Q: The target is an alpha/beta hydrolase fold protein from Alphaproteobacteria: MRVTISLLASALLATVAAPAQTGAPQRTPGPDEQRTIDADRTAPPPTATVRYGADALRSGELRLPKGKGPFPVAILIHGGCFVAEMGGTGMQGFAEMLRARGFATWDIDYRRVGHAGGGWPGSFEDVAAGVDYLPTLAKRYPLDLSRVTTVGHSAGALFALWAASRPKLPAPWTPRAGRPPIRSAVAIDGPGTLASLVGPDVQVCGKPVIVPLMGGTPAERPKPYRIASAMDHLPLGVTQLLVFSELGPFMQPYAARARAAGDPVLTLSPPNADHFDIVTRGTPNGEAVADWVAANAFKTTR

The starting design is a 68-residue minibinder: MSKEEKFEIVRRWMAEFFELYIDGLISKEELKQELEELKKFFGISDEDFRKLFIKYAKENGLDVDDFI

Structure prediction before any mutation:
């Protein structure tokens, strides 16, 4: 039997509908992103997978370190250009790197553009609900809610900074009384503002993503853009840890203005970094970022 | 993205960095570094970027000779 007959049999077995039935162009990750995806698959399973709301995407993975606790908490918020089709389901490798360094990690998913109810306000409502679920988790798990940091990568960096800005926002965005404060926010190669990224988003994501996220341009929707952008609410009153890589030029105005407003801002620019190696478990830059976050997220300024 | 669209985006971000520098929020060395990274990010030739820089530095009241 010829090798050609084996290829025809493989074609019959390849009637798997996944690529053709998605209804969208299949996105192939670049090599840098693929290394992160592969490393994420090797992370040990979470301690628990928990729904923080009724929507299937209101879900998070909890990872606990060894020991009795109570543990400091990192809330992890993944990227993916605010769009469902761009991927991103969590930060499993980075969560494991922080867990290995003594953090409880709460790695949340959320609705994005392309999901029913995704975008403004649904994506922000989901992130807020995920953050606000920590007291409920603390009833079952040994979490130290006096030490909570947010950690976001790429698009998730917007949400990490935004979550820390919520005490400055009007209802319904401001946290209810008695919610634990966020002590620090970590933005890993991602934005603290949206309006100025209308245009650059095409270069980063291959298409416009911010106008679809916000339901219009900054001129059309000035209030949603202002609420969504931590830069408009500086000072946040918390320490901010900013990791600069390929998107560093778009983070520098945020860093400069946050410092000028009086916030403590720490920066890290890993050598020869790309957008993904800085969150990739088992790489020099990924491990260095995890070390740096662990050392500085709750550092006292004495 | 067209060349014209890239250059308009670069103009807006150059103006942002110039404002930070003029206000004393970033150093000259930081400004030069961010401009180089902006050029790299959009893949703009050295010649085109130099032309944009000279034009918009002048428009924002910067002395181009301070950066050469």
């Amino acid at each position: 039997m010829r090798v050609t007959i084996s290829l025809l049999a493989s074609a019959l077995l390849a009637t798997v509908a996944a690529p053709a039935q998605t209804g969208a162009p299949q996105r192939t990750p670049g090599p840098d992103e693929q290394r992160t995806i592969d490393a994420d698959r090797t992370a040990p399973p979470p301690t628990a997978t928990v729904r923080y709301g009724a929507d299937a995407l209101r879900s998070g993975e909890l990872r606990l370190p060894k020991g009795k606790g109570p543990f400091p908490v990192a809330i992890l918020i993944h990227g993916g250009c605010f769009v469902a089709e761009m991927g991103g389901t969590g930060m499993q490798g980075f969560a494991e790197m922080l867990r290995a360094r003594g953090f409880a990690t709460w790695d949340i998913d959320y609705r994005r553009v392309g999901h029913a109810g995704g975008g403004w306000p649904g994506s922000f409502e989901d992130v807020a609900a995920g953050v606000d679920y920590l007291p409920t988790l603390a009833k079952r798990y040994p979490l130290d809610l006096s030490r909570v940091t947010t950690v976001g990568h790429s698009a998730g960096a917007l949400f990490a900074l935004w979550a820390a800005s919520r005490p400055k926002l009007p209802a319904p965005w401001t946290p209810r009384a008695g919610r634990p404060p966020i002590r620090s926010a970590v933005a890993i190669d991602g934005p603290g503002t949206l309006a100025s990224l209308v245009g650059p988003d095409v270069q980063v994501c291959g298409k416009p993503v911010i106008v679809p996220l916000m339901g219009g341009t900054p001129a059309e929707r000035p209030k949603p853009y202002r609420i969504a952008s931590a830069m408009d609410h500086l000072p946040l009153g918390v320490t901010q840890l900013l990791v600069f890589s390929e998107l560093g030029p778009f983070m520098q105005p945020y860093a400069a203005r946050a410092r000028a407003a009086g916030d403590p801002v720490l920066t890290l620019s890993p050598p020869n970094a790309d957008h993904f190696d800085i969150v990739t478990r088992g790489t020099p830059n990924g491990e260095a970022v995890a070390d740096w976050v662990a050392a500085n997220a709750f550092k006292t300024t004495r | 993205m067209s060349k014209e669209e890239k250059f308009e985006i670069v103009r807006r971000w150059m103006a942002e960095f110039f404002e930070l520098y003029i206000d004393g929020l970033i150093s000259k060395e930081e400004l030069k570094q961010e401009l180089e990274e902006l050029k790299k990010f959009f893949g703009i030739s050295d010649e085109d970027f130099r032309k944009l820089f000279i034009k918009y530095a002048k428009e924002n009241g910067l002395d181009v000779d301070d950066f050469i």

How does it sit?

A: Binder helices 1 and 2 cover a patch around target Pro200, Pro249, Phe250 and Pro253, with salt bridges to target Arg257 alongside. Residues numbered above 68 are always the target's. The structures and binding effects are computed, so they are plausible estimates rather than measurements. Each candidate is compared with the reference, the best design so far.

Q: Binder Glu30 grazes target Gln252, and Phe42 rests against Pro200, Gln203 and Phe250. Is binding impaired by p.Glu30His with p.Phe42Gln?

A: Yes, predicted binding is severely impaired, and no reliable pose emerges. Putting a polar amide on a largely nonpolar patch may be responsible, though neither mutation is isolated.

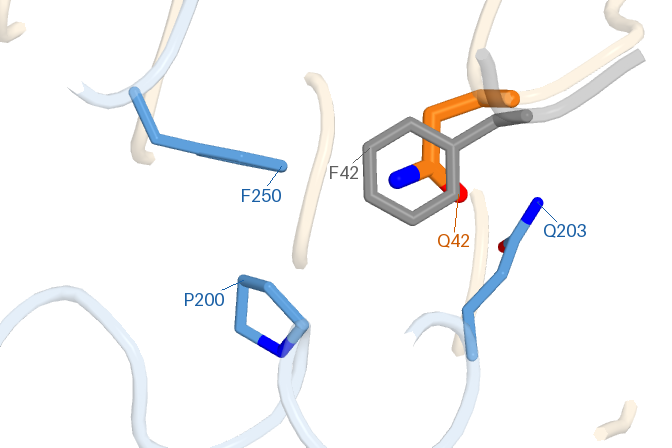
Binder p.Phe42Gln (old side chain gray, new orange) beside target Pro200, Gln203 and Phe250 (blue). Only one of the repeated predictions is pictured each time, with dashes for its possible hydrogen bonds; the text follows the consensus of the predictions, so the two can differ.

Q: Met1 touches target Val202 and Gln203, while Leu20 meets Pro253, Ala256 and Arg257. Where does the candidate with p.Met1Leu and p.Leu20Phe land relative to the reference?

A: Far below it, by prediction. Both positions keep their partners, but Trp13 loses Leu197 and Glu19 loses its Arg257 salt bridge. The bulkier ring may displace helix 1.

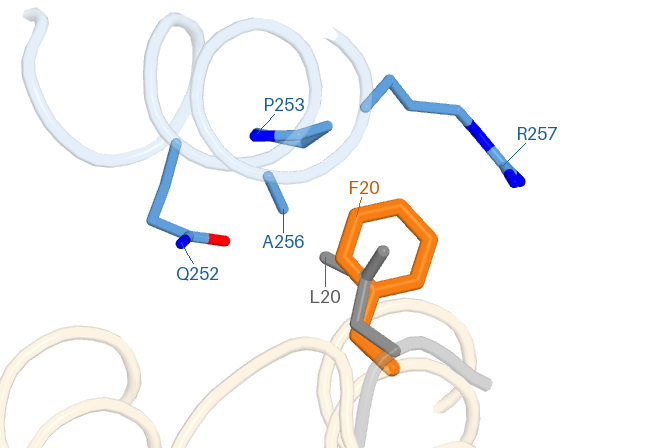
Binder p.Leu20Phe beside target Pro253, Ala256 and Arg257.

Q: Glu34 contacts target Gln252; Asp23 and Lys58 have no stable partners. Which way do p.Asp23Glu, p.Glu34Gln and p.Lys58Arg shift affinity?

A: Neither way; predicted affinity is about unchanged. Glu23 reaches Arg257, Gln34 keeps Gln252, and Arg58 stays unengaged. The new salt bridge may add little because Arg257 already has acidic partners.

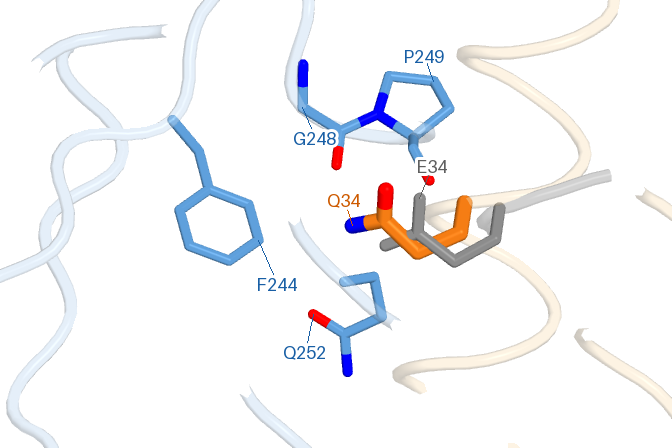
Binder p.Glu34Gln beside target Phe244, Pro249 and Gln252.

Q: Ile9 lies on target Gly199 and Pro200, Glu16 touches Pro253 and pairs with Arg257, and Glu34 meets Gln252. Do p.Ile9Val, p.Glu16Asp and p.Glu34Lys push affinity up or down?

A: Sharply down, as modelled. All three keep their partners and only Met1's contact with Gln203 disappears, so the contacts hardly explain the drop.

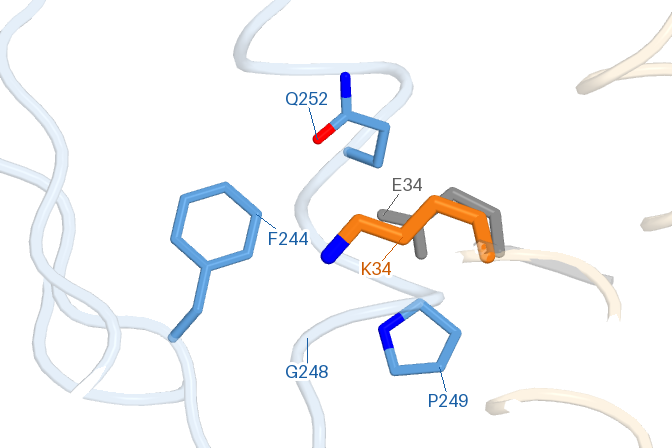
Binder p.Glu34Lys beside target Phe244, Pro249 and Gln252.

Q: Arg12 hydrogen-bonds to target Val198's backbone, and Leu25 touches Ala260. Do p.Arg12Thr and p.Leu25Phe weaken or strengthen the association?

A: They are predicted to weaken it greatly. Phe25 keeps Ala260, but Thr12 has no lasting contact, probably because it is too short to reach the target backbone.

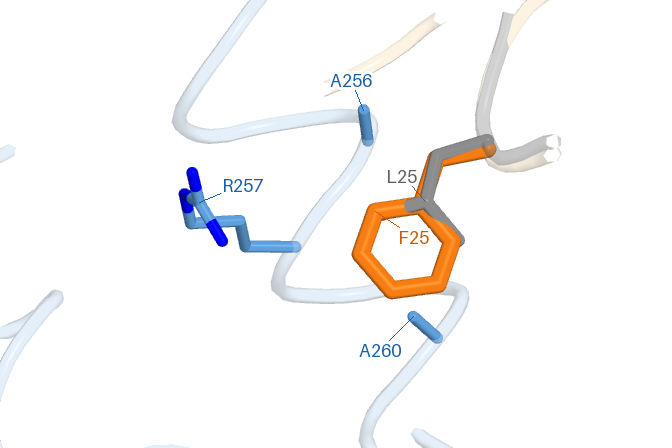
Binder p.Leu25Phe beside target Ala256, Arg257 and Ala260.

Q: Next to Arg12's bond with target Val198, Trp13 hydrogen-bonds to Ser196's backbone and covers Ser196, Leu197, Pro200, Phe250 and Pro253. Would p.Arg12Leu with p.Trp13Ser mature affinity?

A: No, computed affinity erodes badly. Leu12 disengages, Ser13 only brushes Phe250, Glu16 loses its Arg257 salt bridge, and Edge contact between Glu37 and Pro249 goes too. Removing the ring probably hollows out the interface, and leucine's side chain cannot hydrogen-bond.

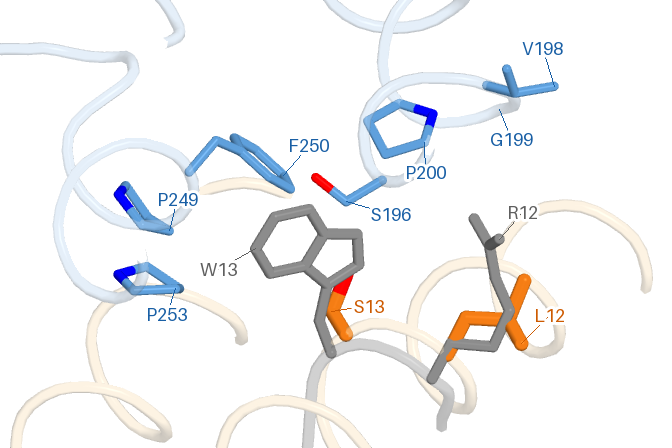
Binder p.Trp13Ser and p.Arg12Leu beside target Ser196, Val198, Pro200 and Phe250.

Q: Phe41 contacts target Gln203, Val204, Leu247 and Phe250, with its backbone bonded to Gln203. Is binding impaired by p.Phe41Trp plus p.Arg12Glu, which replaces Val198's partner?

A: Yes, it is predicted to suffer. Trp41 keeps those contacts and adds packing and a hydrogen bond at Glu246, and Glu34 bonds to Gln252. Glu12 disengages, however, plausibly because a carboxylate cannot donate a hydrogen bond to a backbone carbonyl.

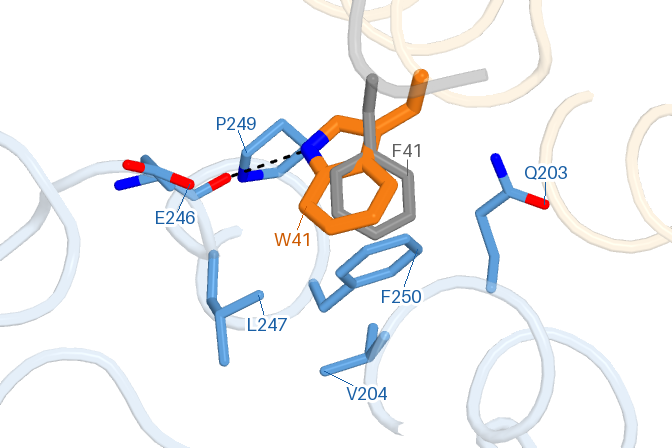
Binder p.Phe41Trp beside target Gln203, Glu246, Leu247 and Phe250.

Q: Leu20 sits on target Pro253, Ala256 and Arg257, while Phe41 and Phe42 share Gln203 and Phe250. Where do p.Leu20Met, p.Phe41Trp and p.Phe42Ile put the candidate?

A: Far below the reference in the predictions, with no dependable placement on the target. Reshaping two adjacent aromatic residues may spoil the fit around Phe250, but the blame cannot be divided.

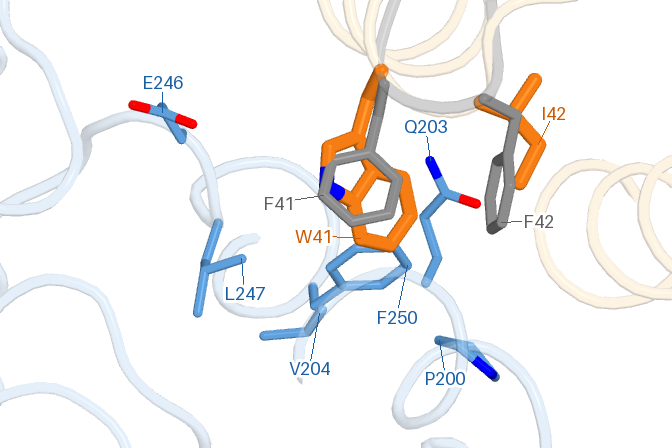
Binder p.Phe41Trp and p.Phe42Ile, laid onto the reference pose, beside target Pro200, Gln203 and Phe250.

Q: Trp13 bonds to target Ser196 and spans the patch from Leu197 to Pro253; Asp23 is unengaged. Predict how p.Trp13Phe with p.Asp23Glu shifts affinity.

A: Upward; affinity is expected to rise, and both mutations enter the reference. Phe13 keeps Ser196, Pro200 and Phe250 without the hydrogen bond, while Glu23 pairs with Arg257 as Glu16 lets go. A smaller ring apparently suffices here, though neither mutation alone can be credited.

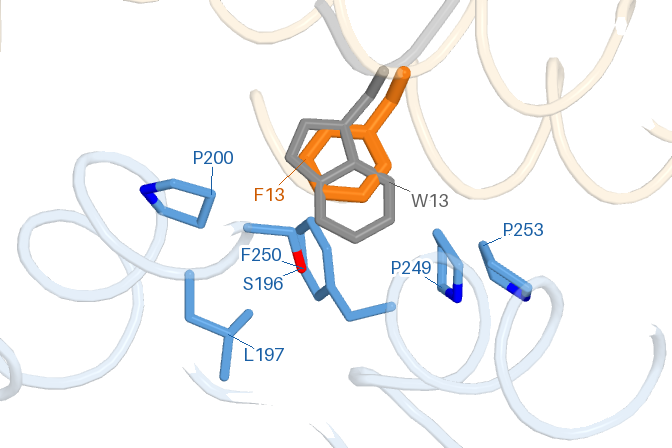
Binder p.Trp13Phe beside target Ser196, Pro200 and Phe250.

Q: Arg12 now bonds to the target backbone at Ser196 and Val198, Phe17 rests on Pro249 and Pro253, and Glu30 skims Gln252. Do p.Arg12Glu, p.Phe17Leu and p.Glu30Gln push affinity up or down?

A: Steeply down, by prediction. Glu12 loses both bonds, Leu17 trades the prolines for Gln252, and Gln30 remains marginal. Losing both a hydrogen-bond donor and a flat ring against the prolines is the likely cost.

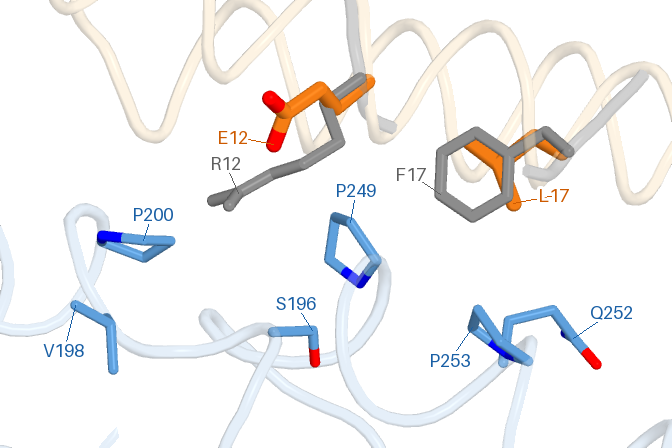
Binder p.Phe17Leu and p.Arg12Glu beside target Ser196, Val198, Pro249 and Pro253.

Q: Phe17 touches those target prolines, Glu34 meets Gln252, and Phe41 contacts Gln203, Val204, Leu247 and Phe250. Do p.Phe17His, p.Glu34Gln and p.Phe41Leu weaken or strengthen the association?

A: They strengthen it, as modelled, and all three join the reference. His17 keeps both prolines, adds Gln252 and hydrogen-bonds to Pro249's backbone. Gln34 adds Phe244 and Gly248, while Leu41 retains Leu247, Phe250 and the backbone bond to Gln203. Elsewhere, Arg12 loses Val198, and Glu19 and Leu20 lose Arg257. Histidine may help by combining a ring with a donor, but its effect is not isolated.

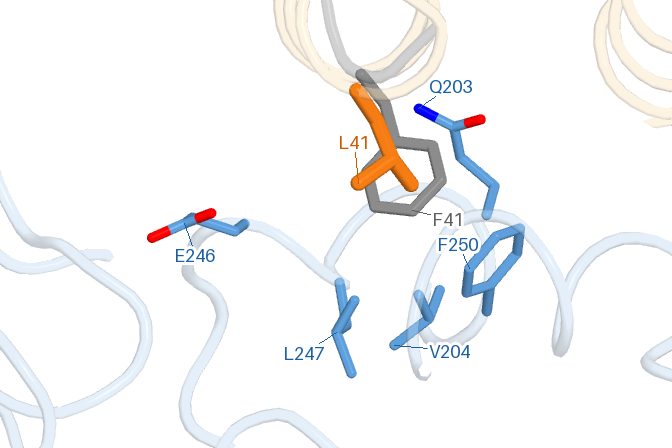
Binder p.Phe41Leu beside target Gln203, Leu247 and Phe250.

Q: Gln33 grazes target Ser269, Glu37 touches Pro249, and Lys58 has no partner. Would p.Gln33Met, p.Glu37Arg and p.Lys58Arg count as affinity-maturing?

A: No, predicted affinity stays flat. Arg37 adds packing and hydrogen bonds to the backbone at Phe244 and Ser245, while Met33 and Arg58 gain nothing. Leu25 loses Ala260, possibly offsetting the additions.

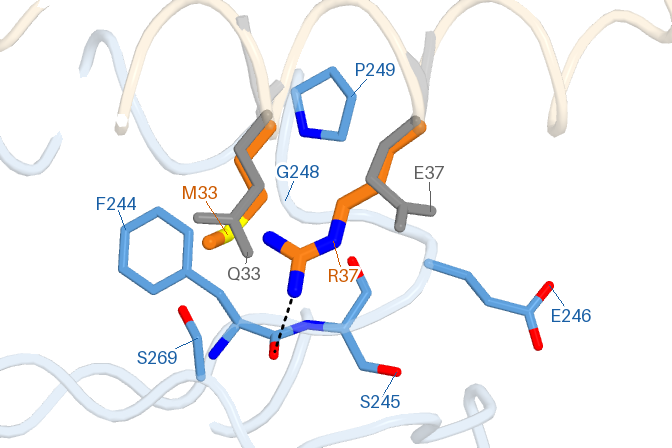
Binder p.Glu37Arg and p.Gln33Met beside target Phe244, Ser245, Pro249 and Ser269.

Q: Met1 meets target Val202 and Gln203, Ile9 covers Gly199 and Pro200, and Glu16 touches Pro253 and again pairs with Arg257. Is binding impaired by p.Met1Ala, p.Ile9Val and p.Glu16Asp?

A: Yes, modelled binding is impaired. Ala1 only brushes Val202, Val9 loses Gly199, and Asp16 disengages. All three are shorter, which suggests that reach matters.

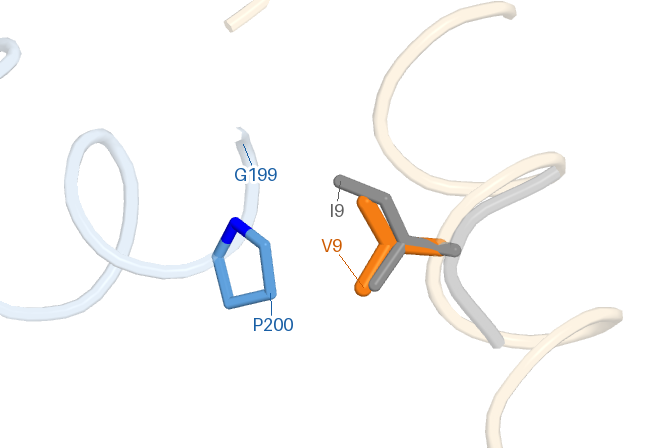
Binder p.Ile9Val beside target Gly199 and Pro200.

Q: Met14 has no consistent target contact, and Glu37 rests on Pro249. Where does p.Met14Ile with p.Glu37Arg land?

A: On par with the reference, as computed. Ile14 stays unengaged, and Arg37 adds Phe244 and Ser245, bonding to the latter's backbone. Phe13 loses Ser196 and Leu25 loses Ala260, so gains and losses may cancel.

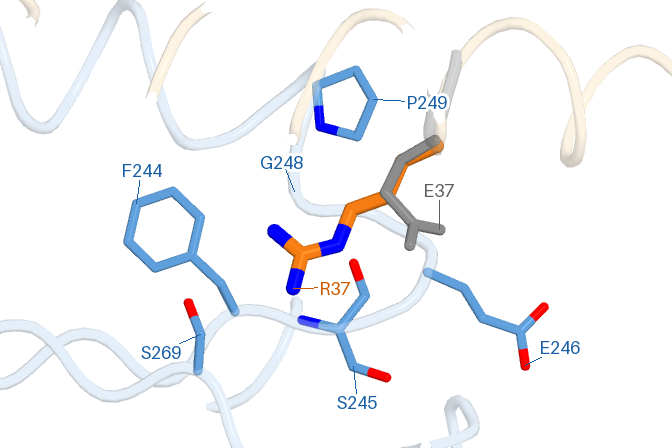
Binder p.Glu37Arg beside target Phe244, Ser245 and Pro249.

Q: Lys3 and Asp63 lack target partners, unlike Glu37 on Pro249. In which direction do p.Lys3Arg, p.Glu37Arg and p.Asp63Asn shift affinity?

A: Neither; expected affinity holds level. Arg3 and Asn63 remain uninvolved. Arg37 bonds to the backbone of Phe244 and Ser245 while Leu25 leaves Ala260, apparently the same trade.

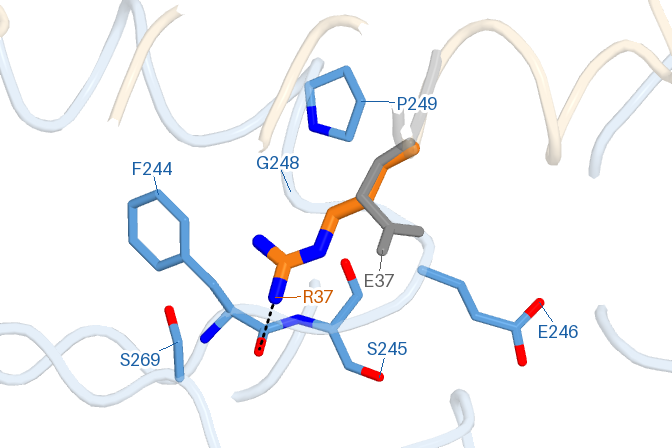
Binder p.Glu37Arg near target Phe244, Ser245 and Pro249.

Q: Phe13 lies against target Ser196, Pro200 and Phe250, Gln33 skims Ser269, and Glu37 meets Pro249. Do p.Phe13Trp, p.Gln33Met and p.Glu37Arg push affinity up or down?

A: Neither, the prediction suggests. Trp13 adds Leu197, Pro249 and Pro253, Met33 stays marginal, Arg37 adds Phe244 and a bond to Ser245's backbone, and Leu25 loses Ala260. Either ring seems workable at position 13.

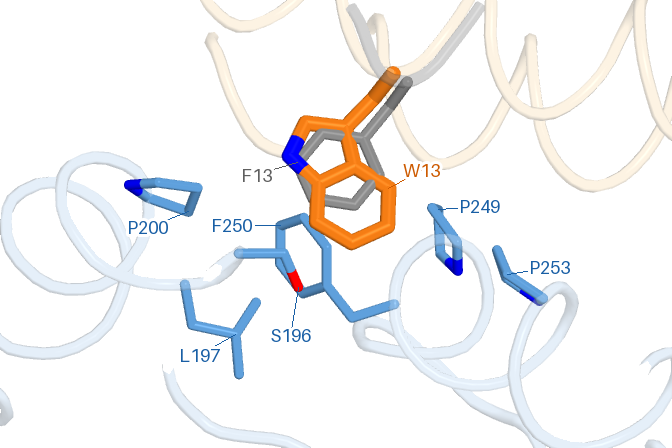
Binder p.Phe13Trp beside target Ser196, Leu197, Pro200 and Phe250.

Q: Which design comes out best overall?

A: The one carrying p.Trp13Phe, p.Phe17His, p.Asp23Glu, p.Glu34Gln and p.Phe41Leu, which has a confidently modelled interface and better predicted binding than the start: MSKEEKFEIVRRFMAEHFELYIEGLISKEELKQQLEELKKLFGISDEDFRKLFIKYAKENGLDVDDFI

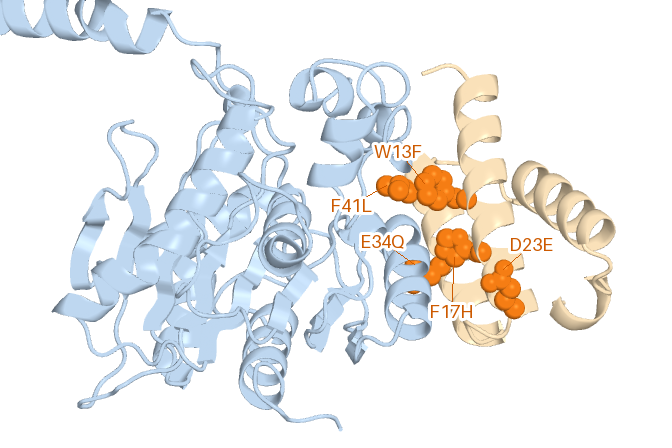
The final complex, with the target pale blue, the binder pale orange and side chains changed from the start as orange spheres.

Q: What does this target want from a binder?

A: The predictions favor nonpolar cover for target Pro200 and Phe250, supplied by an aromatic residue at binder position 13, Phe42, Ile9 and leucine or phenylalanine at 41. They favor a ring at 17 against target Pro249 and Pro253, with histidine also bonding to the backbone. Around that core, they favor Arg12 as a long donor to the target backbone, Leu20 on Pro253 and Ala256, Gln34 by Gln252, and glutamate within reach of Arg257.

Candidates that replace Arg12 or Phe42, remove the ring at 13 or 17, or shorten 9 and 16 all fare worse in prediction, as do those with phenylalanine at 20 or 25. These mutations come in combinations, so their individual roles remain inferences. Extra contacts, such as Arg37's, do not by themselves promise higher predicted affinity.